Interviewer: The target is a YchJ-like middle NTF2-like domain-containing protein from Arcobacter, possibly one domain of it: MAYNEHAACPCGSKKSYKNCCKIFHEGKYPQTAVELMKSRFSAFVVGNIDYIISTTHEDNIEYSENKSKWREDLQNVISSNDFYSLEILDFIDGKEESYVTFKVGIKQRGLDVSFTEKSKFLKIDGKWLYRSGEFLDD

The starting minibinder is: MTEEEKERIARRVAELVKEGLEAGASDEEIVDAVEELLEENDFFGHNKYALELFLHLLRRALREYRAAQ

Modelled complex:
């Protein structure tokens, strides 16, 4: 089901998707790691798999050269989960390396499987990429 | 892996957890056994993030279960 671009942006801003994360999904580069992380969360909600793949650092444990299988796996994640909230808990902005700690509200078949992650982002050729994550105890 | 195979392995995971709790195994012992079962069956394939998230959630569930006893 296509996401209504006039609906609230999934990332939790008070803007529509069209005037918020859709801008990044259509080619503008996020200028901060927080912008990248928010736009990646929105990509999971709206089903923009190519954005998720293209913003993943090649050294990320999730990175796969088998793009068709990777797309299939992401489609299964998106279709099996209700991503209902995003909360930014902390961030550390560096010049080439940044960290964002966030809580994802997520349900799978009615079971709340929300988690907190501290993610590392690297800036490569002027573009922020998701490098790795660490799951935190709540 | 077929959906039937996934369900069978998921049931084996649930049995392992139950058996570990009944036997007095530690949370670490239970998590290690579940990790081994999932890896031996290639349950998550190359999706190591999904495996790590699953184990994280299992640890959290075990901790909550024991706190409620």

Designer: All structures and binding outcomes here come from computed models of the complex, not from measurements.

Interviewer: What does H46Q, in a binder loop, do?

Designer: It leaves predicted binding about level, so the starting design remains the baseline. Histidine rests against target S64, while glutamine only grazes it. That contact seems to contribute little in this setting.

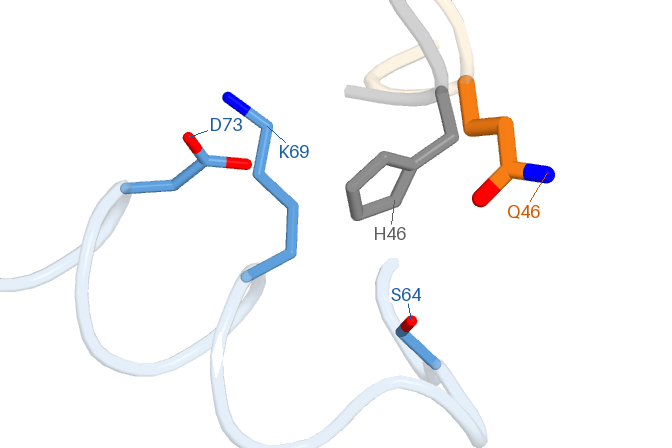
H46Q near target S64, K69 and D73, with the old side chain gray, the new one orange and target residues blue. Here and below, any dashes link polar atoms that lie close in one sampled model; some don't hold up in repeat predictions, and the text doesn't count them.

Interviewer: How about E52H/L53K, in the binder's third helix?

Designer: That is a large predicted loss. In the baseline, both positions lie against target F135, and binder L53 also meets target F115. The variant cannot be placed reliably. Putting a charged lysine against aromatic rings is a plausible cause, though the two mutations are not separated.

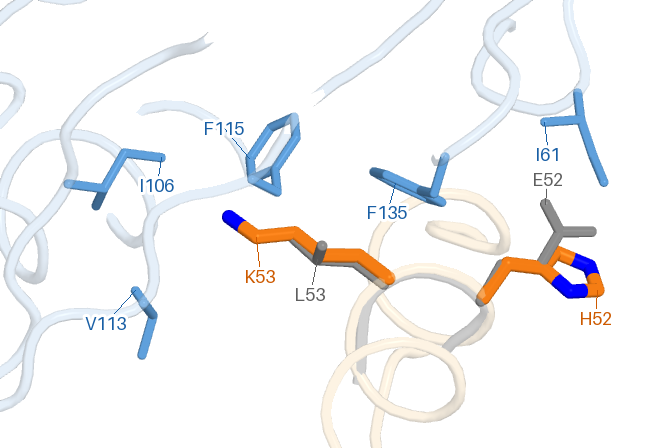
E52H/L53K with target I61, V113, F115 and F135.

Interviewer: And L57S, farther along that helix?

Designer: Predicted binding is much weaker. Leucine sits against target V113, and with serine there is no dependable model of the complex. A small polar side chain probably cannot cover that nonpolar patch.

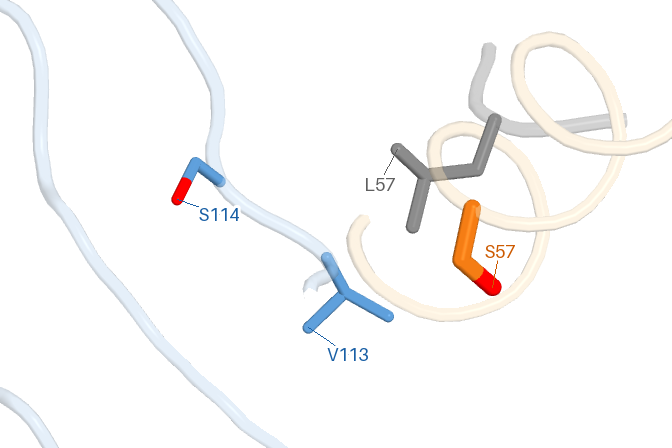
L57S beside target V113 and S114.

Interviewer: What happens with Y49P/R60I, both in the third helix?

Designer: It is far inferior by the score, with no trustworthy placement. Binder Y49 normally contacts target E62, E117 and F135, hydrogen bonding to E117 and, through its backbone, to E62. Binder R60 bonds to the target's S114 backbone and forms a salt bridge with its D138. Proline lacks a backbone NH and isoleucine lacks a charge, so either mutation could be responsible.

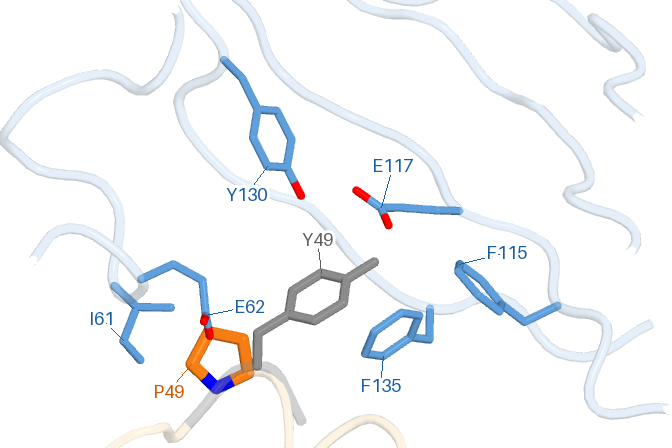
Y49P laid onto the earlier design's pose, with target E62, E117 and F135.

Interviewer: What about a pair of serines, Y49S/E52S?

Designer: They bring a large predicted loss and leave the binding mode unresolved. Both original side chains lean on target F135. Serine is probably too short to replace that packing or to reach target E117 as tyrosine does.

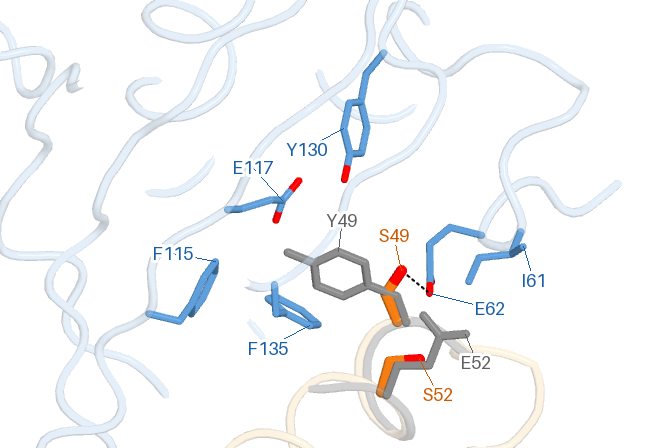
Y49S/E52S with target I61, E62, E117 and F135.

Interviewer: How does E52I/L53S compare with the baseline?

Designer: Its predicted binding is far weaker, and its position on the target is uncertain. As with E52H/L53K, a polar residue replaces the leucine that meets target F115 and F135. This suggests binder position 53 needs a hydrophobic side chain, but both designs also alter position 52.

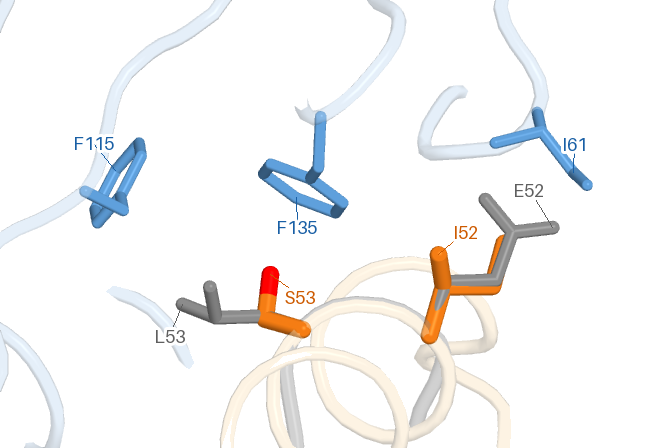
E52I/L53S laid onto the earlier design's pose, with target I61, F115 and F135.

Interviewer: And E52Q alone?

Designer: The prediction is essentially unchanged, so the baseline stays. Glutamate lies against target F135, whereas glutamine just brushes it. Neither the charge nor that close contact seems essential, which points further toward binder L53 in the paired losses involving it.

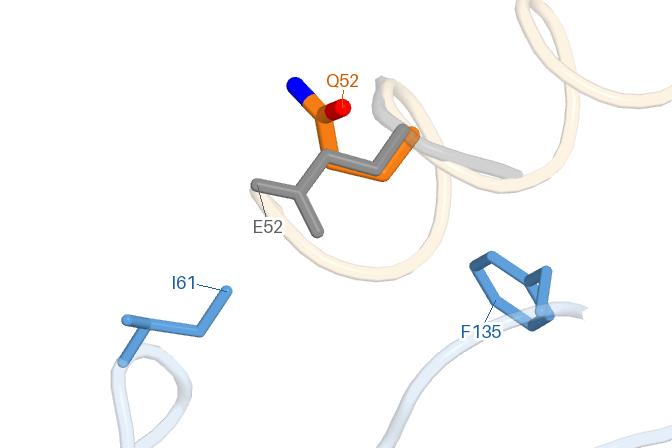
E52Q near target I61 and F135.

Interviewer: What does H46Y/K48W do, where the loop meets the third helix?

Designer: It is inferior by the score. The original histidine touches target S64 and the lysine touches target I61, but the variant has no reliable arrangement. The larger rings may be hard to accommodate, though neither can be singled out.

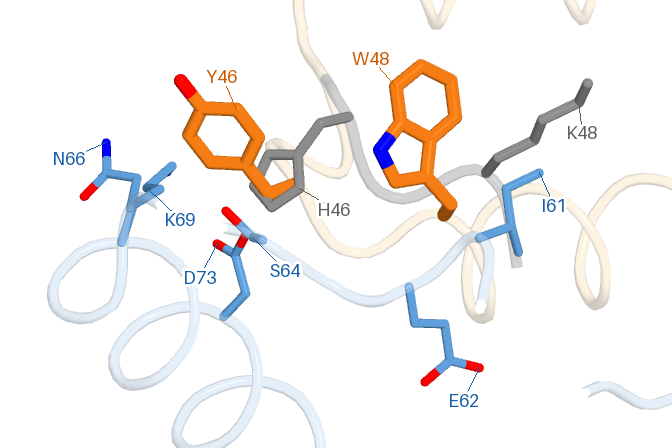
H46Y/K48W with target I61, S64, K69 and D73.

Interviewer: What if the binder takes Y49H?

Designer: Predicted binding weakens, and the placement becomes doubtful. Histidine keeps a ring, but it is shorter and lacks tyrosine's hydroxyl. It probably cannot both cover target F135 and hydrogen bond to target E117. This single mutation shows that the tyrosine itself matters to the prediction.

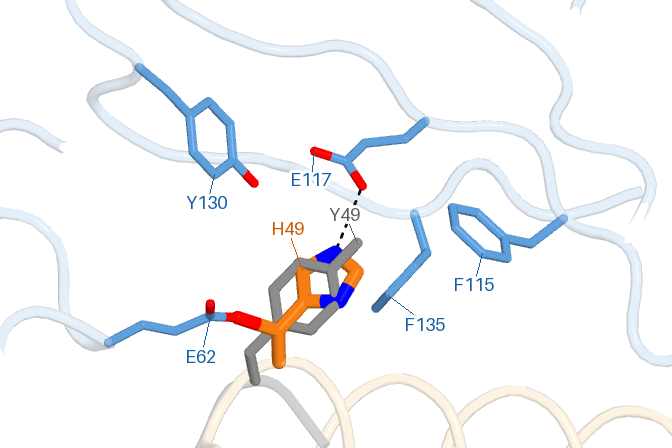
Y49H among target E62, E117, Y130 and F135.

Interviewer: And the charge reversal K48D?

Designer: A predicted loss, without a clear docking geometry. Lysine lies along target I61, presumably using its long hydrocarbon stem. Aspartate offers less of that surface and may also be repelled by nearby target E62.

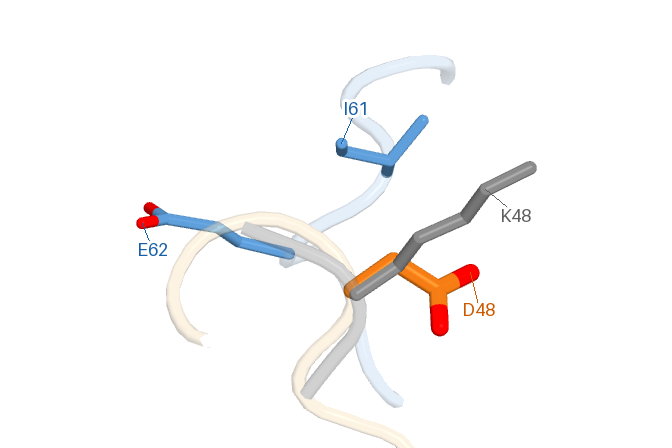
K48D beside target I61 and E62.

Interviewer: How does N47S/E52L, in the loop and third helix, fare?

Designer: It gives a predicted gain and becomes the baseline. Asparagine hardly reaches target E62, but serine hydrogen bonds to it. Leucine only skims target I61 and F135, and binder R60 loses its salt bridge to target D138. The new hydrogen bond is a plausible explanation, although no design isolates it.

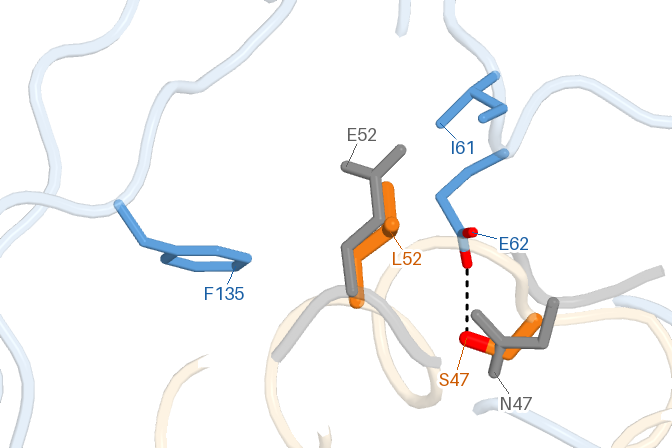
N47S/E52L with target I61, E62 and F135.

Interviewer: From there, what does K48N/R60K do?

Designer: It is far inferior by the score. Asparagine retains lysine's contact with target I61 and the backbone hydrogen bond to target E62 present in this baseline. At binder position 60, arginine's bond to the target's S114 backbone gives way to a lysine salt bridge with target D138. Charge alone may not replace arginine's hydrogen bonding, but K48N could also contribute.

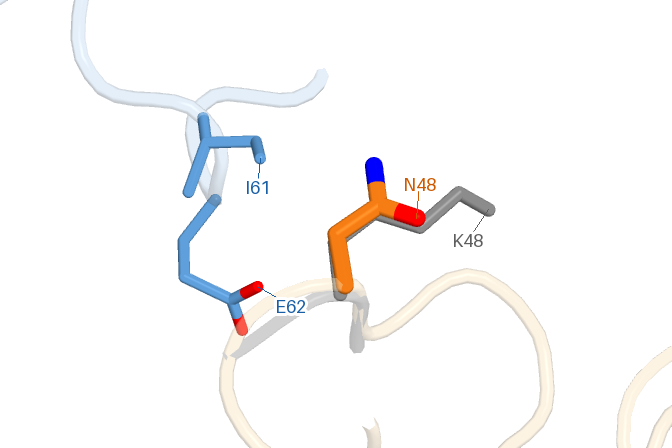
K48N next to target I61 and E62.

Interviewer: What about L52A/E64R, both on the third helix?

Designer: Predicted binding holds steady, and neither mutation is kept. Alanine loses leucine's faint contact with target I61 but still grazes target F135. Arginine brushes target D138, where glutamate has no lasting contact. Binder R60 also regains its salt bridge to that aspartate, with no net benefit.

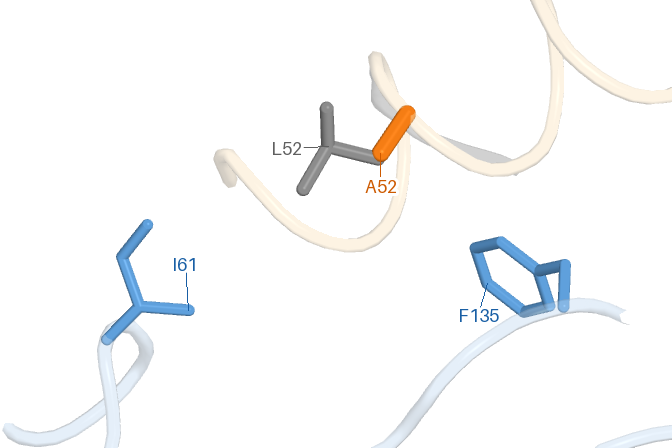
L52A near target I61 and F135.

Interviewer: And A50Q, early in that helix?

Designer: Predicted binding is stronger, so A50Q joins the baseline. Alanine makes no consistent contact, while glutamine reaches target V77, and the salt bridge between binder R60 and target D138 returns. The added length probably helps, since even a polar side chain can pack against valine through its methylene groups.

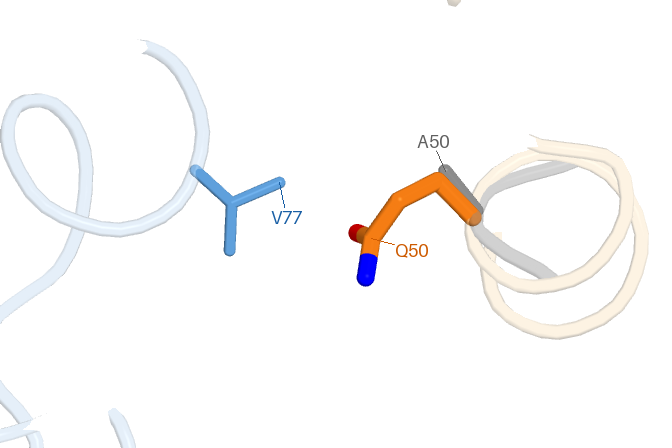
A50Q beside target V77.

Interviewer: What comes of H46Q/L55A, in the loop and third helix?

Designer: It is superior by the score, and both mutations carry forward. By now binder H46 rests on target K69 and makes a backbone hydrogen bond to target D73. Glutamine preserves these and adds a hydrogen bond to target S64. Binder position 55 has no persistent contact before or after. H46Q is neutral in the starting design, so its value may depend on the altered surroundings, or L55A may help indirectly.

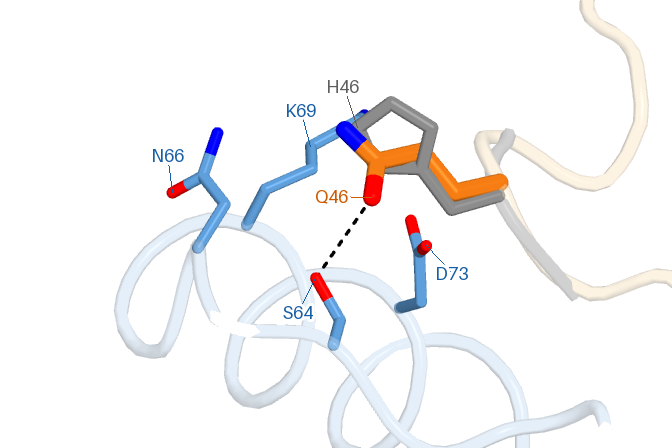
H46Q with target S64, N66, K69 and D73.

Interviewer: What does the reversion Q50A show?

Designer: A predicted loss, so glutamine stays. Alanine gives up the contact with target V77. Having the forward and reverse mutations agree supports the inference that reaching this valine is useful.

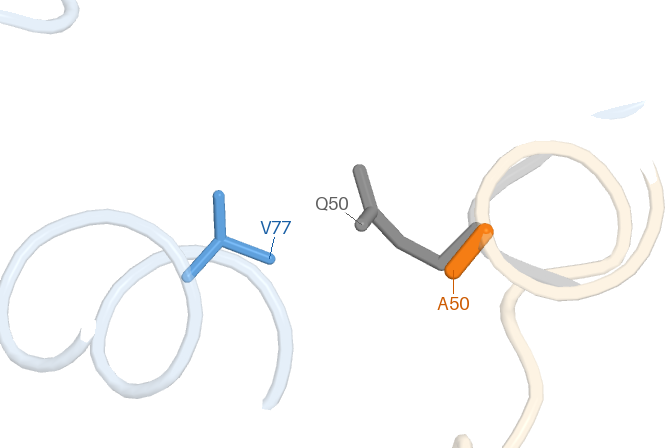
Q50A beside target V77.

Interviewer: How about K18R/D42N, in the first helix and a loop?

Designer: There is no appreciable change by the score, and the baseline stands. Neither position engages the target consistently with either side chain, which fits the neutral result.

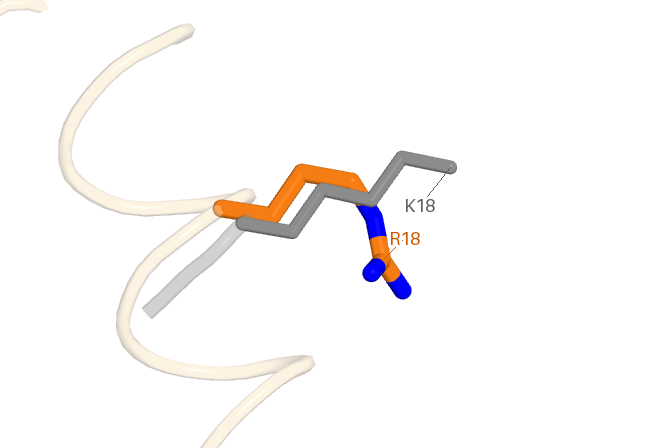
K18R, with no target residue close enough to be drawn.

Interviewer: And E64R on its own?

Designer: Predicted binding is about the same, so it is not retained. Glutamate has no stable partner on the target, and arginine makes only glancing contact with target D138. Opposite charges apparently add little when they scarcely meet.

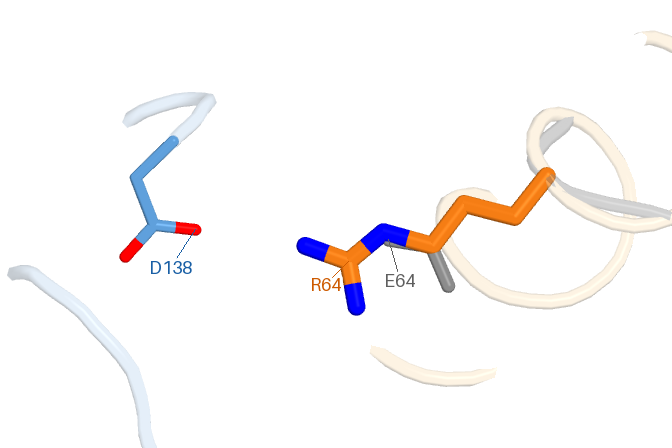
E64R near target D138.

Interviewer: What does S47Y do in the loop?

Designer: It causes a large predicted loss. Tyrosine spreads across target E62, W70, D73, L74 and V77, but serine's hydrogen bond to E62 disappears. Binder K48 and Y49 also lose their backbone bonds to target E62, and binder Q46 loses its packing against target K69. The bulky ring probably displaces the loop, costing more than its extra contacts supply.

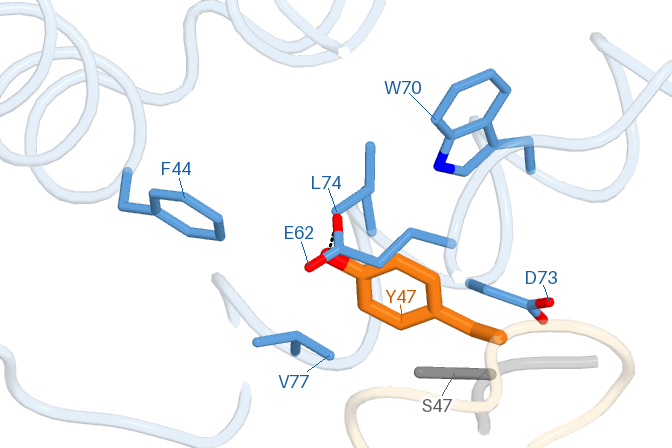
S47Y among target E62, W70, D73, L74 and V77.

Interviewer: Which design is best overall?

Designer: The one carrying H46Q/N47S/A50Q/E52L/L55A, which is far superior to the start by the score and has a confidently predicted interface. Its sequence is: MTEEEKERIARRVAELVKEGLEAGASDEEIVDAVEELLEENDFFGQSKYQLLLFAHLLRRALREYRAAQ

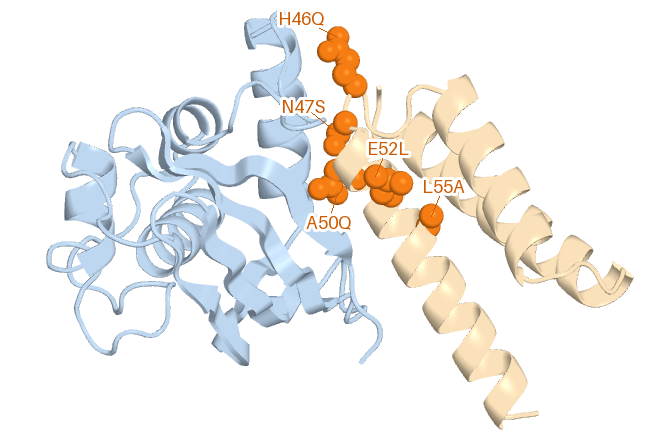
The whole final complex, with the target pale blue, the binder pale orange and side chains that differ from the start as orange spheres.

Interviewer: So what does this target want from a binder?

Designer: The predictions favor a helix with a nonpolar face, preceded by a closely fitted polar loop. On the helix, they favor tyrosine at 49 to span target E62, E117 and F135, leucine at 53 against target F115 and F135, and leucine at 57 against target V113. Binder H56 also covers target F135, and glutamine at 50 supplies the reach to target V77.

Around the loop, they favor a small hydrogen bonding residue, serine, at binder 47, which joins the backbones of binder K48 and Y49 in holding target E62. Lysine suits position 48 beside target I61, and binder Q46 engages target S64, K69 and D73.

Farther along the helix, arginine is favored at 60, where it links target S114 and D138. Binder R63 pairs with target D137 and binder E3 with target R109, though no mutation tests those salt bridges. Binder positions 18, 42, 52 and 64 appear to tolerate some change.

The predictions disfavor replacing binder Y49, putting polar residues at 57 and probably 53, placing aspartate at 48, or adding bulk at 47 that disrupts the hydrogen bonds to target E62.